The target is an M24 family metallopeptidase from Staphylococcus.

Target sequence: MIVKTDEELQALKEIGYICAKVRDTMKEATKPGVTTRELDHIAKDLFEEHGAISAPIHDENFPGQTCISVNEEVAHGIPGKRVIREGDLVNIDVSALKNGYYADTGISFVVGKSDQPLKQKVCDVANNINKVGCILCGGVGGGGRMGYI

Starting binder sequence: MDMFIAMEKDGSLRVVFVDDDIYVEITKDKNGNVTIYVKIKDGKESTRELPKGEQSPREIRNSVLRMLLELL

This is the structural model for those sequences.
Amino acid sequence: MIVKTDEELQALKEIGYICAKVRDTMKEATKPGVTTRELDHIAKDLFEEHGAISAPIHDENFPGQTCISVNEEVAHGIPGKRVIREGDLVNIDVSALKNGYYADTGISFVVGKSDQPLKQKVCDVANNINKVGCILCGGVGGGGRMGYI
Amino acid sequence: MDMFIAMEKDGSLRVVFVDDDIYVEITKDKNGNVTIYVKIKDGKESTRELPKGEQSPREIRNSVLRMLLELL
Repeated sequence: MIVKTDEELQALKEIGYICAKVRDTMKEATKPGVTTRELDHIAKDLFEEHGAISAPIHDENFPGQTCISVNEEVAHGIPGKRVIREGDLVNIDVSALKNGYYADTGISFVVGKSDQPLKQKVCDVANNINKVGCILCGGVGGGGRMGYI
Repeated sequence: MDMFIAMEKDGSLRVVFVDDDIYVEITKDKNGNVTIYVKIKDGKESTRELPKGEQSPREIRNSVLRMLLELL
């Protein structure tokens, strides 16, 4: 999408802010003992508060507000009864829309300490790939009305 | 971690993430083929070409994550 007006820019900034707030709030809540369903409820409440809709639900009827993936799940994990443990590698992807404008953001991190010191470096690679996303897709060929943050 | 981005005059792209423990190289050639190469400090390595139609930034990230986690 090419942003043509101040109103379109503000709409993109608004949905971007909402997704970033959801991402950060979910990350801060991720502690040993919490289930991925409980984390997903945070997203549900914040989306409702801000008038946003989960894009996975809206576009794909995904059975969760967000994708929360733990260790071997890698990506597209369905929120459920899985309990977060010390040392888990967690990837959270937040994608939502409001008034037809989309945002998508994510973060990978290790919960507390891990026996596998390379896990944090794997997270660092993933987060860096998120930062350069437009370059990787050829920048101009990236689809749609999505921001990468 | 250091990042290097090179764009060749034929339009191909190479992105490298590297430190003492991990090397990741993502290449998109002039024909649009995406190849991912990863190596970790114990010498384990893996290479994978991504199917066309599955090369978004998120799909590239997910593939790199999977490849690295499989080597751990």

Nothing here is measured in a lab: every structure and every outcome is a computer prediction.

## Step 1: D19->L and R58->E

With D19->L and R58->E on the binder, predicted affinity about matches the starting design, which remains the current lead.

On the binder's second strand, L19 gives up a salt bridge to target K121 but touches both K121 and V125. Binder D21 also loses its bridge to K121. On the binder's helix, R58 pairs with target D93 and D104, whereas E58 sets a negative charge beside D93. New contacts from the binder's strands to target V125, N128 and V132 may offset these losses, so the tie does not show that either swap is harmless alone.

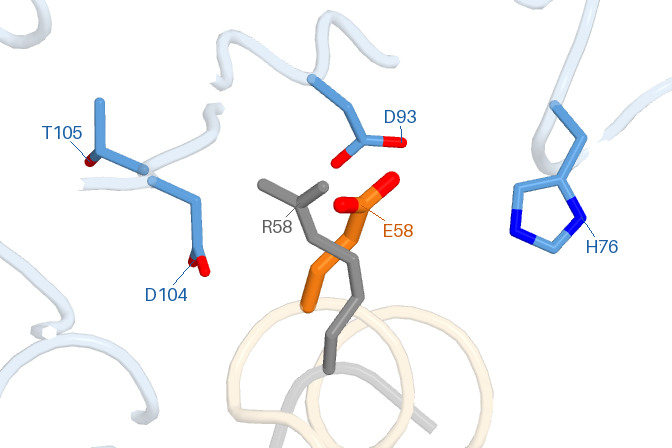
Binder R58->E near target H76, D93 and D104, with the old side chain gray, the new one orange and target residues blue. In every panel, a dashed line is a polar contact in that particular model; some don't hold up in repeat predictions, and the text doesn't count them.

## Step 2: K28->I and R61->A

Swapped into the current lead, K28->I and R61->A impair predicted binding, and both are dropped.

Binder K28, on the third strand, only grazes the target, while I28 rests against target L136. In the helix, R61 lies along target A126 and I129, forms a salt bridge with D93 and hydrogen-bonds to N130. Alanine keeps the nonpolar contacts but can make neither polar bond, which is the likelier cost.

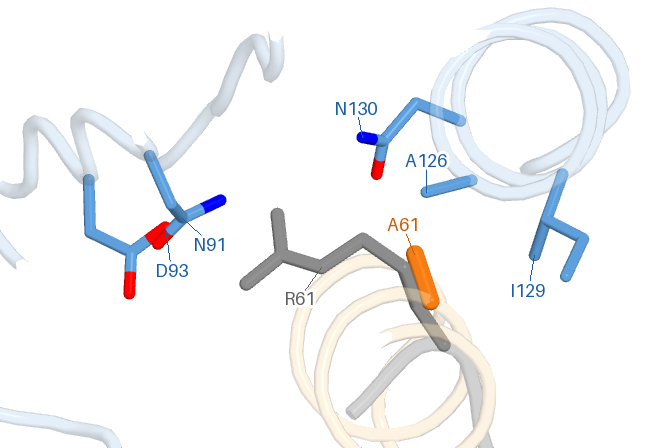
Binder R61->A among target D93, A126, I129 and N130.

## Step 3: R61->K and E70->R

For R61->K with E70->R, predicted binding moves upward, and the pair enters the current lead.

Binder K61 keeps the bridge to target D93 and the contacts with A126 and I129, while its hydrogen bond shifts from N130 to N91. Lysine, like arginine, offers a nonpolar stem and a charged tip, which suits this mixed surface. Binder position 70, also helical, has no stable target contact before or after. That points toward K61, though neither swap is tested alone.

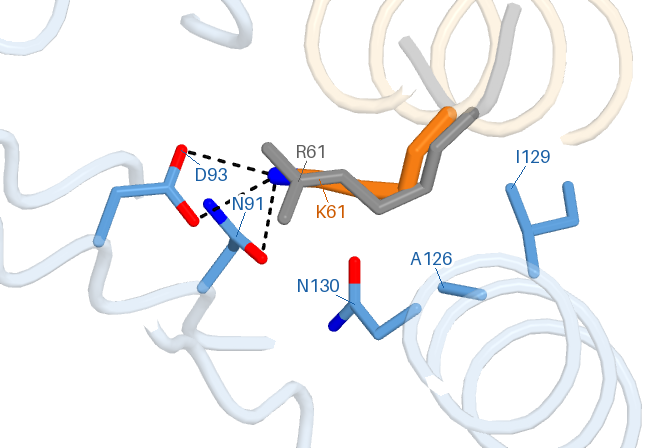
Binder R61->K with target N91, D93, A126, I129 and N130.

## Step 4: R58->E and L68->D

R58->E and L68->D are evaluated together, and the prediction is strongly unfavorable. The current lead stands.

Binder E58 replaces salt bridges to target D93 and D104 with like charges near both. Further along the helix, D68 still touches target V122, but puts a carboxylate where leucine offered a hydrophobic surface. Since E58 is tolerated in step 1, the cost of shedding water from D68 may explain much of the drop, although the two backgrounds differ.

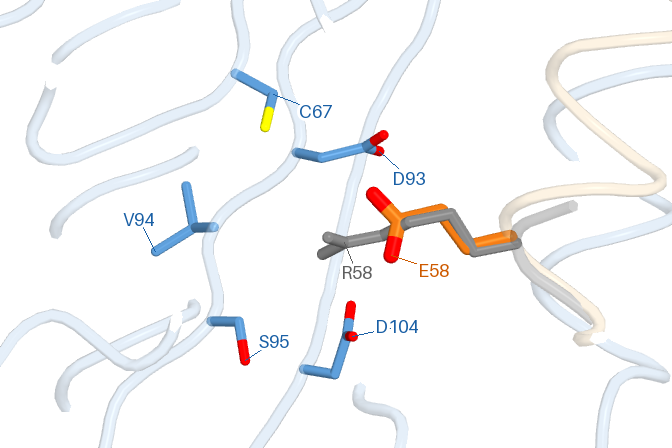
Binder R58->E beside target C67, D93 and D104.

## Step 5: F17->M and K28->F

When it comes to F17->M and K28->F, predicted binding gets worse, so neither is kept.

On the binder's second strand, F17 covers target N128 and I129, while the more flexible M17 meets V125 and I129. Binder F28 gains contact with target L136 but forfeits the lysine's hydrogen bond to the C137 backbone. As in step 2, a hydrophobic residue at 28 comes with binder L13 losing target I135, so it may disturb nearby packing.

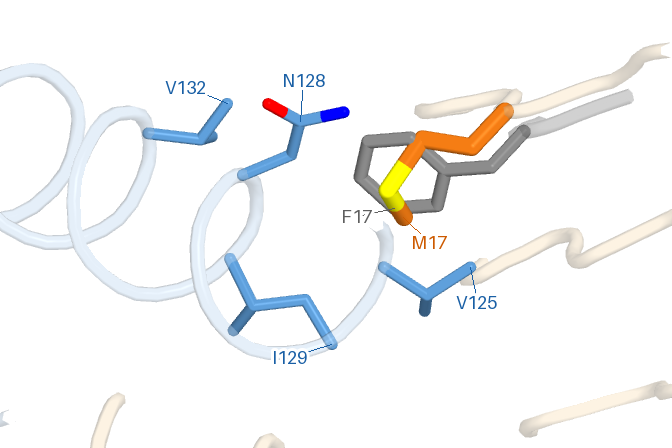
Binder F17->M against target V125, N128, I129 and V132.

## Step 6: M3->V and L65->I

The variant carrying M3->V and L65->I has higher predicted affinity and becomes the current lead.

On the binder's first strand, position 3 moves from target V132 to N128, and binder F17 picks up V132. In the helix, I65 keeps target N91 and A126 and trades V74 for V122, so its branched shape may fit the hydrophobic face better. Binder K61 also gains a hydrogen bond to target N130, and R66 reaches target E72. The credit cannot be divided between the swaps.

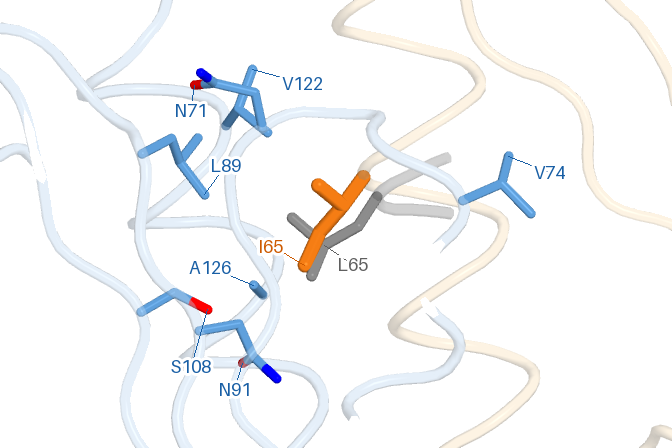
Binder L65->I among target V74, N91, V122 and A126.

## Step 7: R58->Q and L69->I

Introducing R58->Q and L69->I weakens modelled binding, and the current lead is unchanged.

Binder Q58 still touches target D93 but, being uncharged, forms no salt bridge with it or D104. Late in the helix, L69 reaches target N71, E72, L89 and K119. Isoleucine branches closer to the backbone and retains only E72 and L89. Either loss could explain the decline.

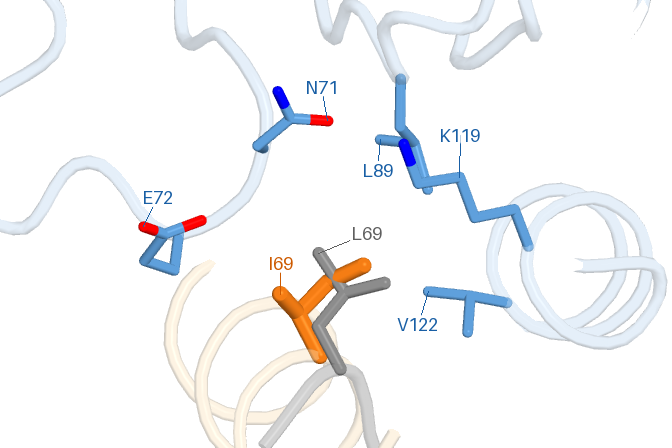
Binder L69->I near target N71, E72, L89 and K119.

## Step 8: R58->K and L69->V

With R58->K and L69->V, the predicted direction is downward, and both are set aside.

Binder K58 keeps a salt bridge to target D104 but not to D93. The shorter V69 touches only target E72. Binder K61 also loses its bond to target N130, and R66 loses target E72. Together with step 7, this suggests that position 69 needs leucine's reach, though both tests also alter R58.

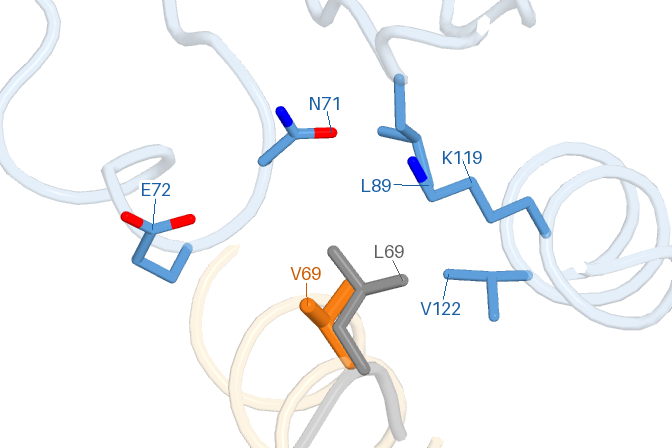
Binder L69->V with target N71, E72, L89 and K119.

## Step 9: R58->E and V64->A

The computed verdict on R58->E with V64->A is strongly unfavorable, leaving the current lead in place.

Binder E58 finds a hydrogen bond to target H76 but again sits near the like charge of D93. Binder K61 loses its bonds to target N91 and D93 as well. In the middle of the helix, V64 presses on target I129, which alanine hardly reaches. Weakening the polar cluster and the adjoining hydrophobic contact at once plausibly accounts for the large fall.

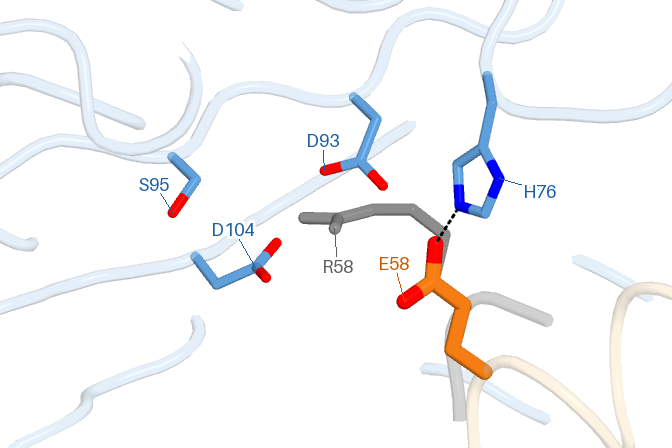
Binder R58->E near target H76, D93 and D104.

## Step 10: F17->L and N62->L

As for F17->L and N62->L, predicted binding gets better, and both join the current lead.

Binder L17 keeps target N128 and I129 but gives up V125 and V132, so the improvement does not come from wider contact there. In the helix, N62 only skims target N91 and D93, whereas L62 settles against N91. Binder L68 also gains target V125. The smaller residue at 17 may let the helix sit closer, or L62 may supply the benefit.

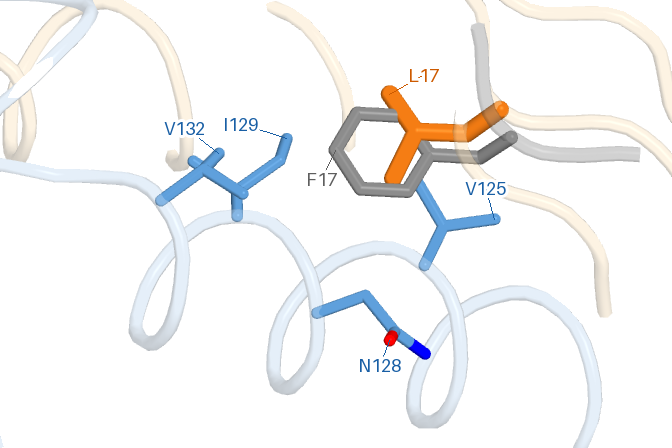
Binder F17->L beside target V125, N128, I129 and V132.

## Step 11: I22->N and R58->F

With I22->N and R58->F on the binder, predicted affinity falls far below the current lead, and the pair is discarded.

On the binder's third strand, I22 leans on target K121, which the polar N22 scarcely meets. Binder D19 loses its bridge to K121, and V24 loses target V125. R58 has no salt bridge in this lead, and F58 touches the same target residues, C67 and D93. The loosened strands may explain the loss, though a nonpolar ring beside an aspartate could contribute.

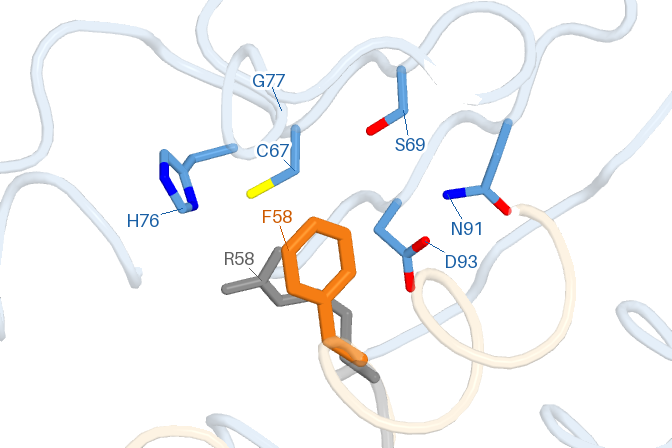
Binder R58->F among target C67, H76, N91 and D93.

## Step 12: R66->A and L72->M

Swapping in R66->A and L72->M does little to predicted binding, so the current lead stays.

In the helix, binder A66 touches target E72 just as arginine does, suggesting that the long charged side chain adds little. At the binder's C-terminus, M72 keeps target L118 and adds V122. One flexible hydrophobic residue seems able to stand in for another here.

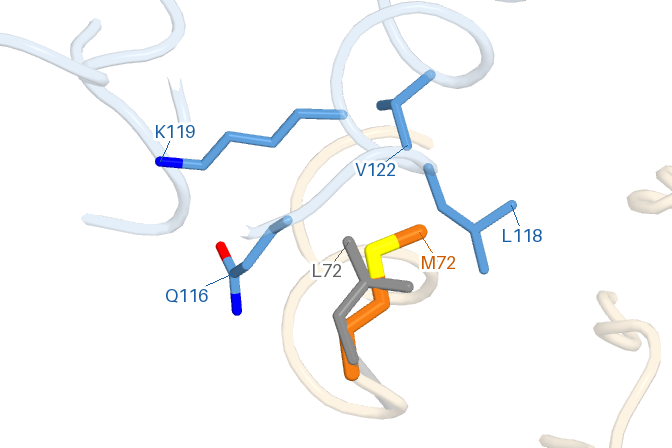
Binder L72->M near target L118, K119 and V122.

## Step 13: K28->R and P57->T

For K28->R with P57->T, predicted binding shows no clear movement, and neither is carried forward.

Binder R28, like the lysine, only brushes the target around L136. Early in the helix, P57 sits against target G133 and C137. Threonine lets go of C137 but hydrogen-bonds to the G133 backbone, which may be a roughly even trade.

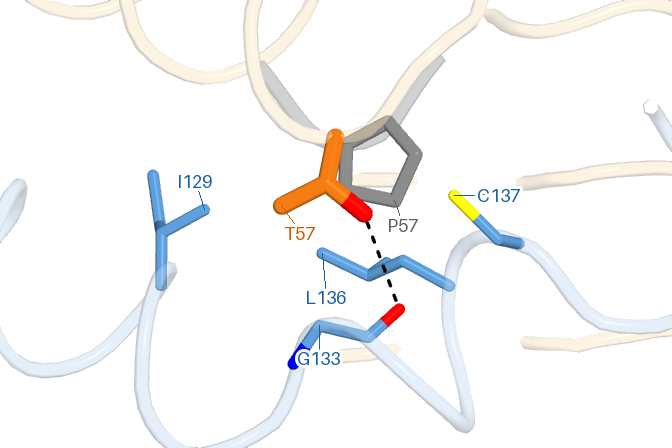
Binder P57->T beside target G133, L136 and C137.

## Step 14: L13->I and R66->A

L13->I and R66->A together are predicted to be neutral, and the current lead is retained.

On the binder's second strand, I13 keeps target I135 and exchanges L136 for G139, so this edge of the interface seems to accept either shape. Binder A66 again touches target E72. A second tie strengthens the inference that R66 is dispensable.

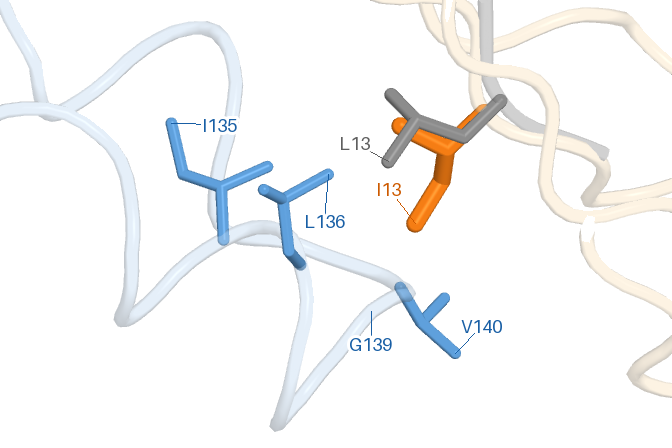
Binder L13->I with target I135, L136 and G139.

## Step 15: R58->Q and L72->H

When R58->Q is combined with L72->H, modelled binding gets worse, and both are rejected.

Binder Q58 keeps target D93 but loses C67, and removes a positive charge from an acidic neighborhood. Binder H72 touches target Q116 as well as L118, while L69 loses target K119. Histidine is more polar than leucine or methionine and may suit L118 less well, but Q58 also features in the decline at step 7.

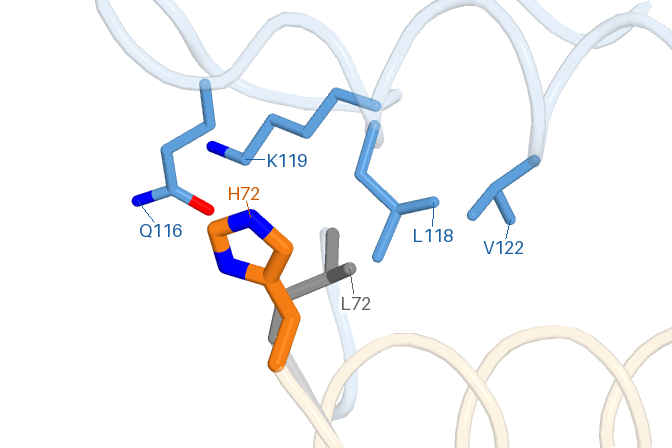
Binder L72->H near target Q116, L118 and K119.

## Step 16: I26->V and L68->I

The variant with I26->V and L68->I has lower predicted affinity than the current lead and is not kept.

On the binder's third strand, I26 reaches target I129, whereas valine, one carbon shorter, loses it and only grazes L136. In the helix, I68 keeps target V122 but loses V125. Both swaps preserve hydrophobicity, so the likely problem is reach and shape.

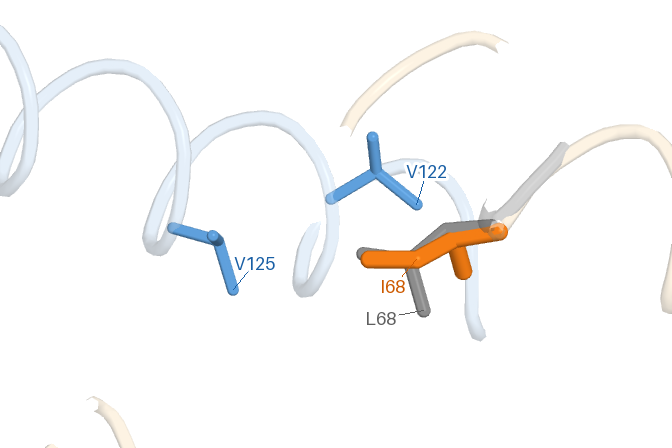
Binder L68->I against target V122 and V125.

## Step 17: D19->W and D21->Y

Placed in the current lead, D19->W and D21->Y sharply impair predicted binding, and neither is adopted.

Binder D19, on the second strand, and D21, in the following loop, both form salt bridges with target K121. W19 instead lies against target K121 and D124, and Y21 against L118 and K121. Binder D20 takes up a bridge to K121, but V24 and L68 lose target V125, and V3 loses N128. Step 1 tolerates losing both original bridges, so bulky rings disrupting the nearby packing may matter more than lost charge.

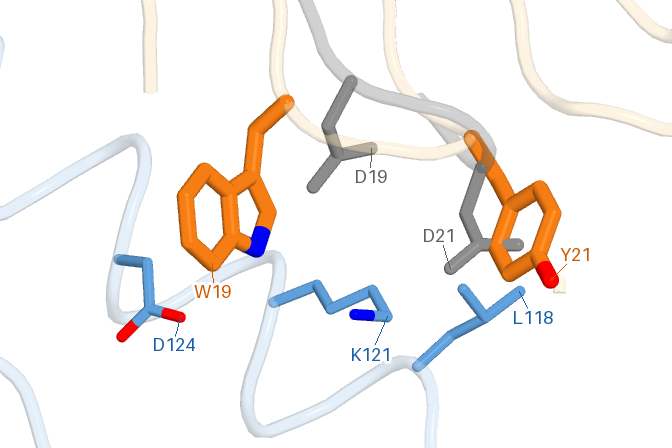
Binder D19->W and D21->Y around target L118, K121 and D124.

## What the target favors

The best design is the lead from step 10, carrying M3->V, F17->L, R61->K, N62->L, L65->I and E70->R. It is predicted to bind far better than the start, with a confidently modelled interface.

Final binder sequence: MDVFIAMEKDGSLRVVLVDDDIYVEITKDKNGNVTIYVKIKDGKESTRELPKGEQSPREIKLSVIRMLLRLL

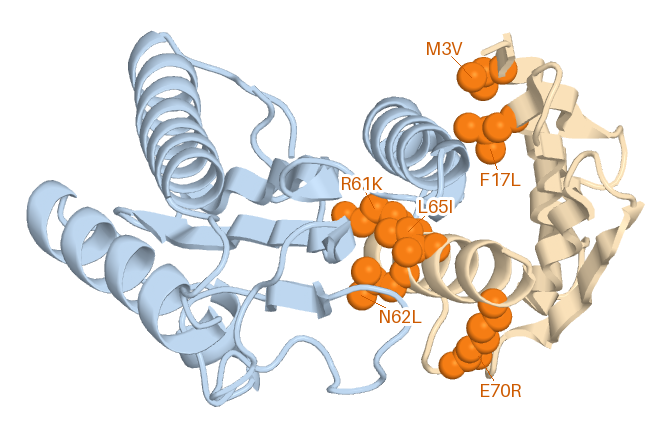
The whole final complex, with the target pale blue, the binder pale orange and side chains that differ from the start as orange spheres.

Because the swaps come in pairs, preferences at single positions remain inferences. The predictions favor close aliphatic packing along the target helix bearing V122, V125, A126 and I129. Binder L17, I26, V64, I65 and L68 supply it, with I22 against target K121 and L69 extending toward target L89 and K119. L62 adds contact with target N91.

Around target D93, the predictions favor positive charge: binder K61, which also bonds to target N91 and N130, and R58. No replacement at 58 appears in an improved design, although glutamate ties once. Near target K121, they favor keeping the small acidic D19 and D21. Binder positions 13, 57 and 66 look more forgiving, and 72 accepts leucine or methionine.

The predictions argue against shortening the binder's core side chains at 26, 64 and 69, using isoleucine at 68 or 69, and placing polar residues at 22 or 68. They also disfavor hydrophobic residues at 28, stripping the charge from 58 or 61, and crowding target K121 with aromatic rings.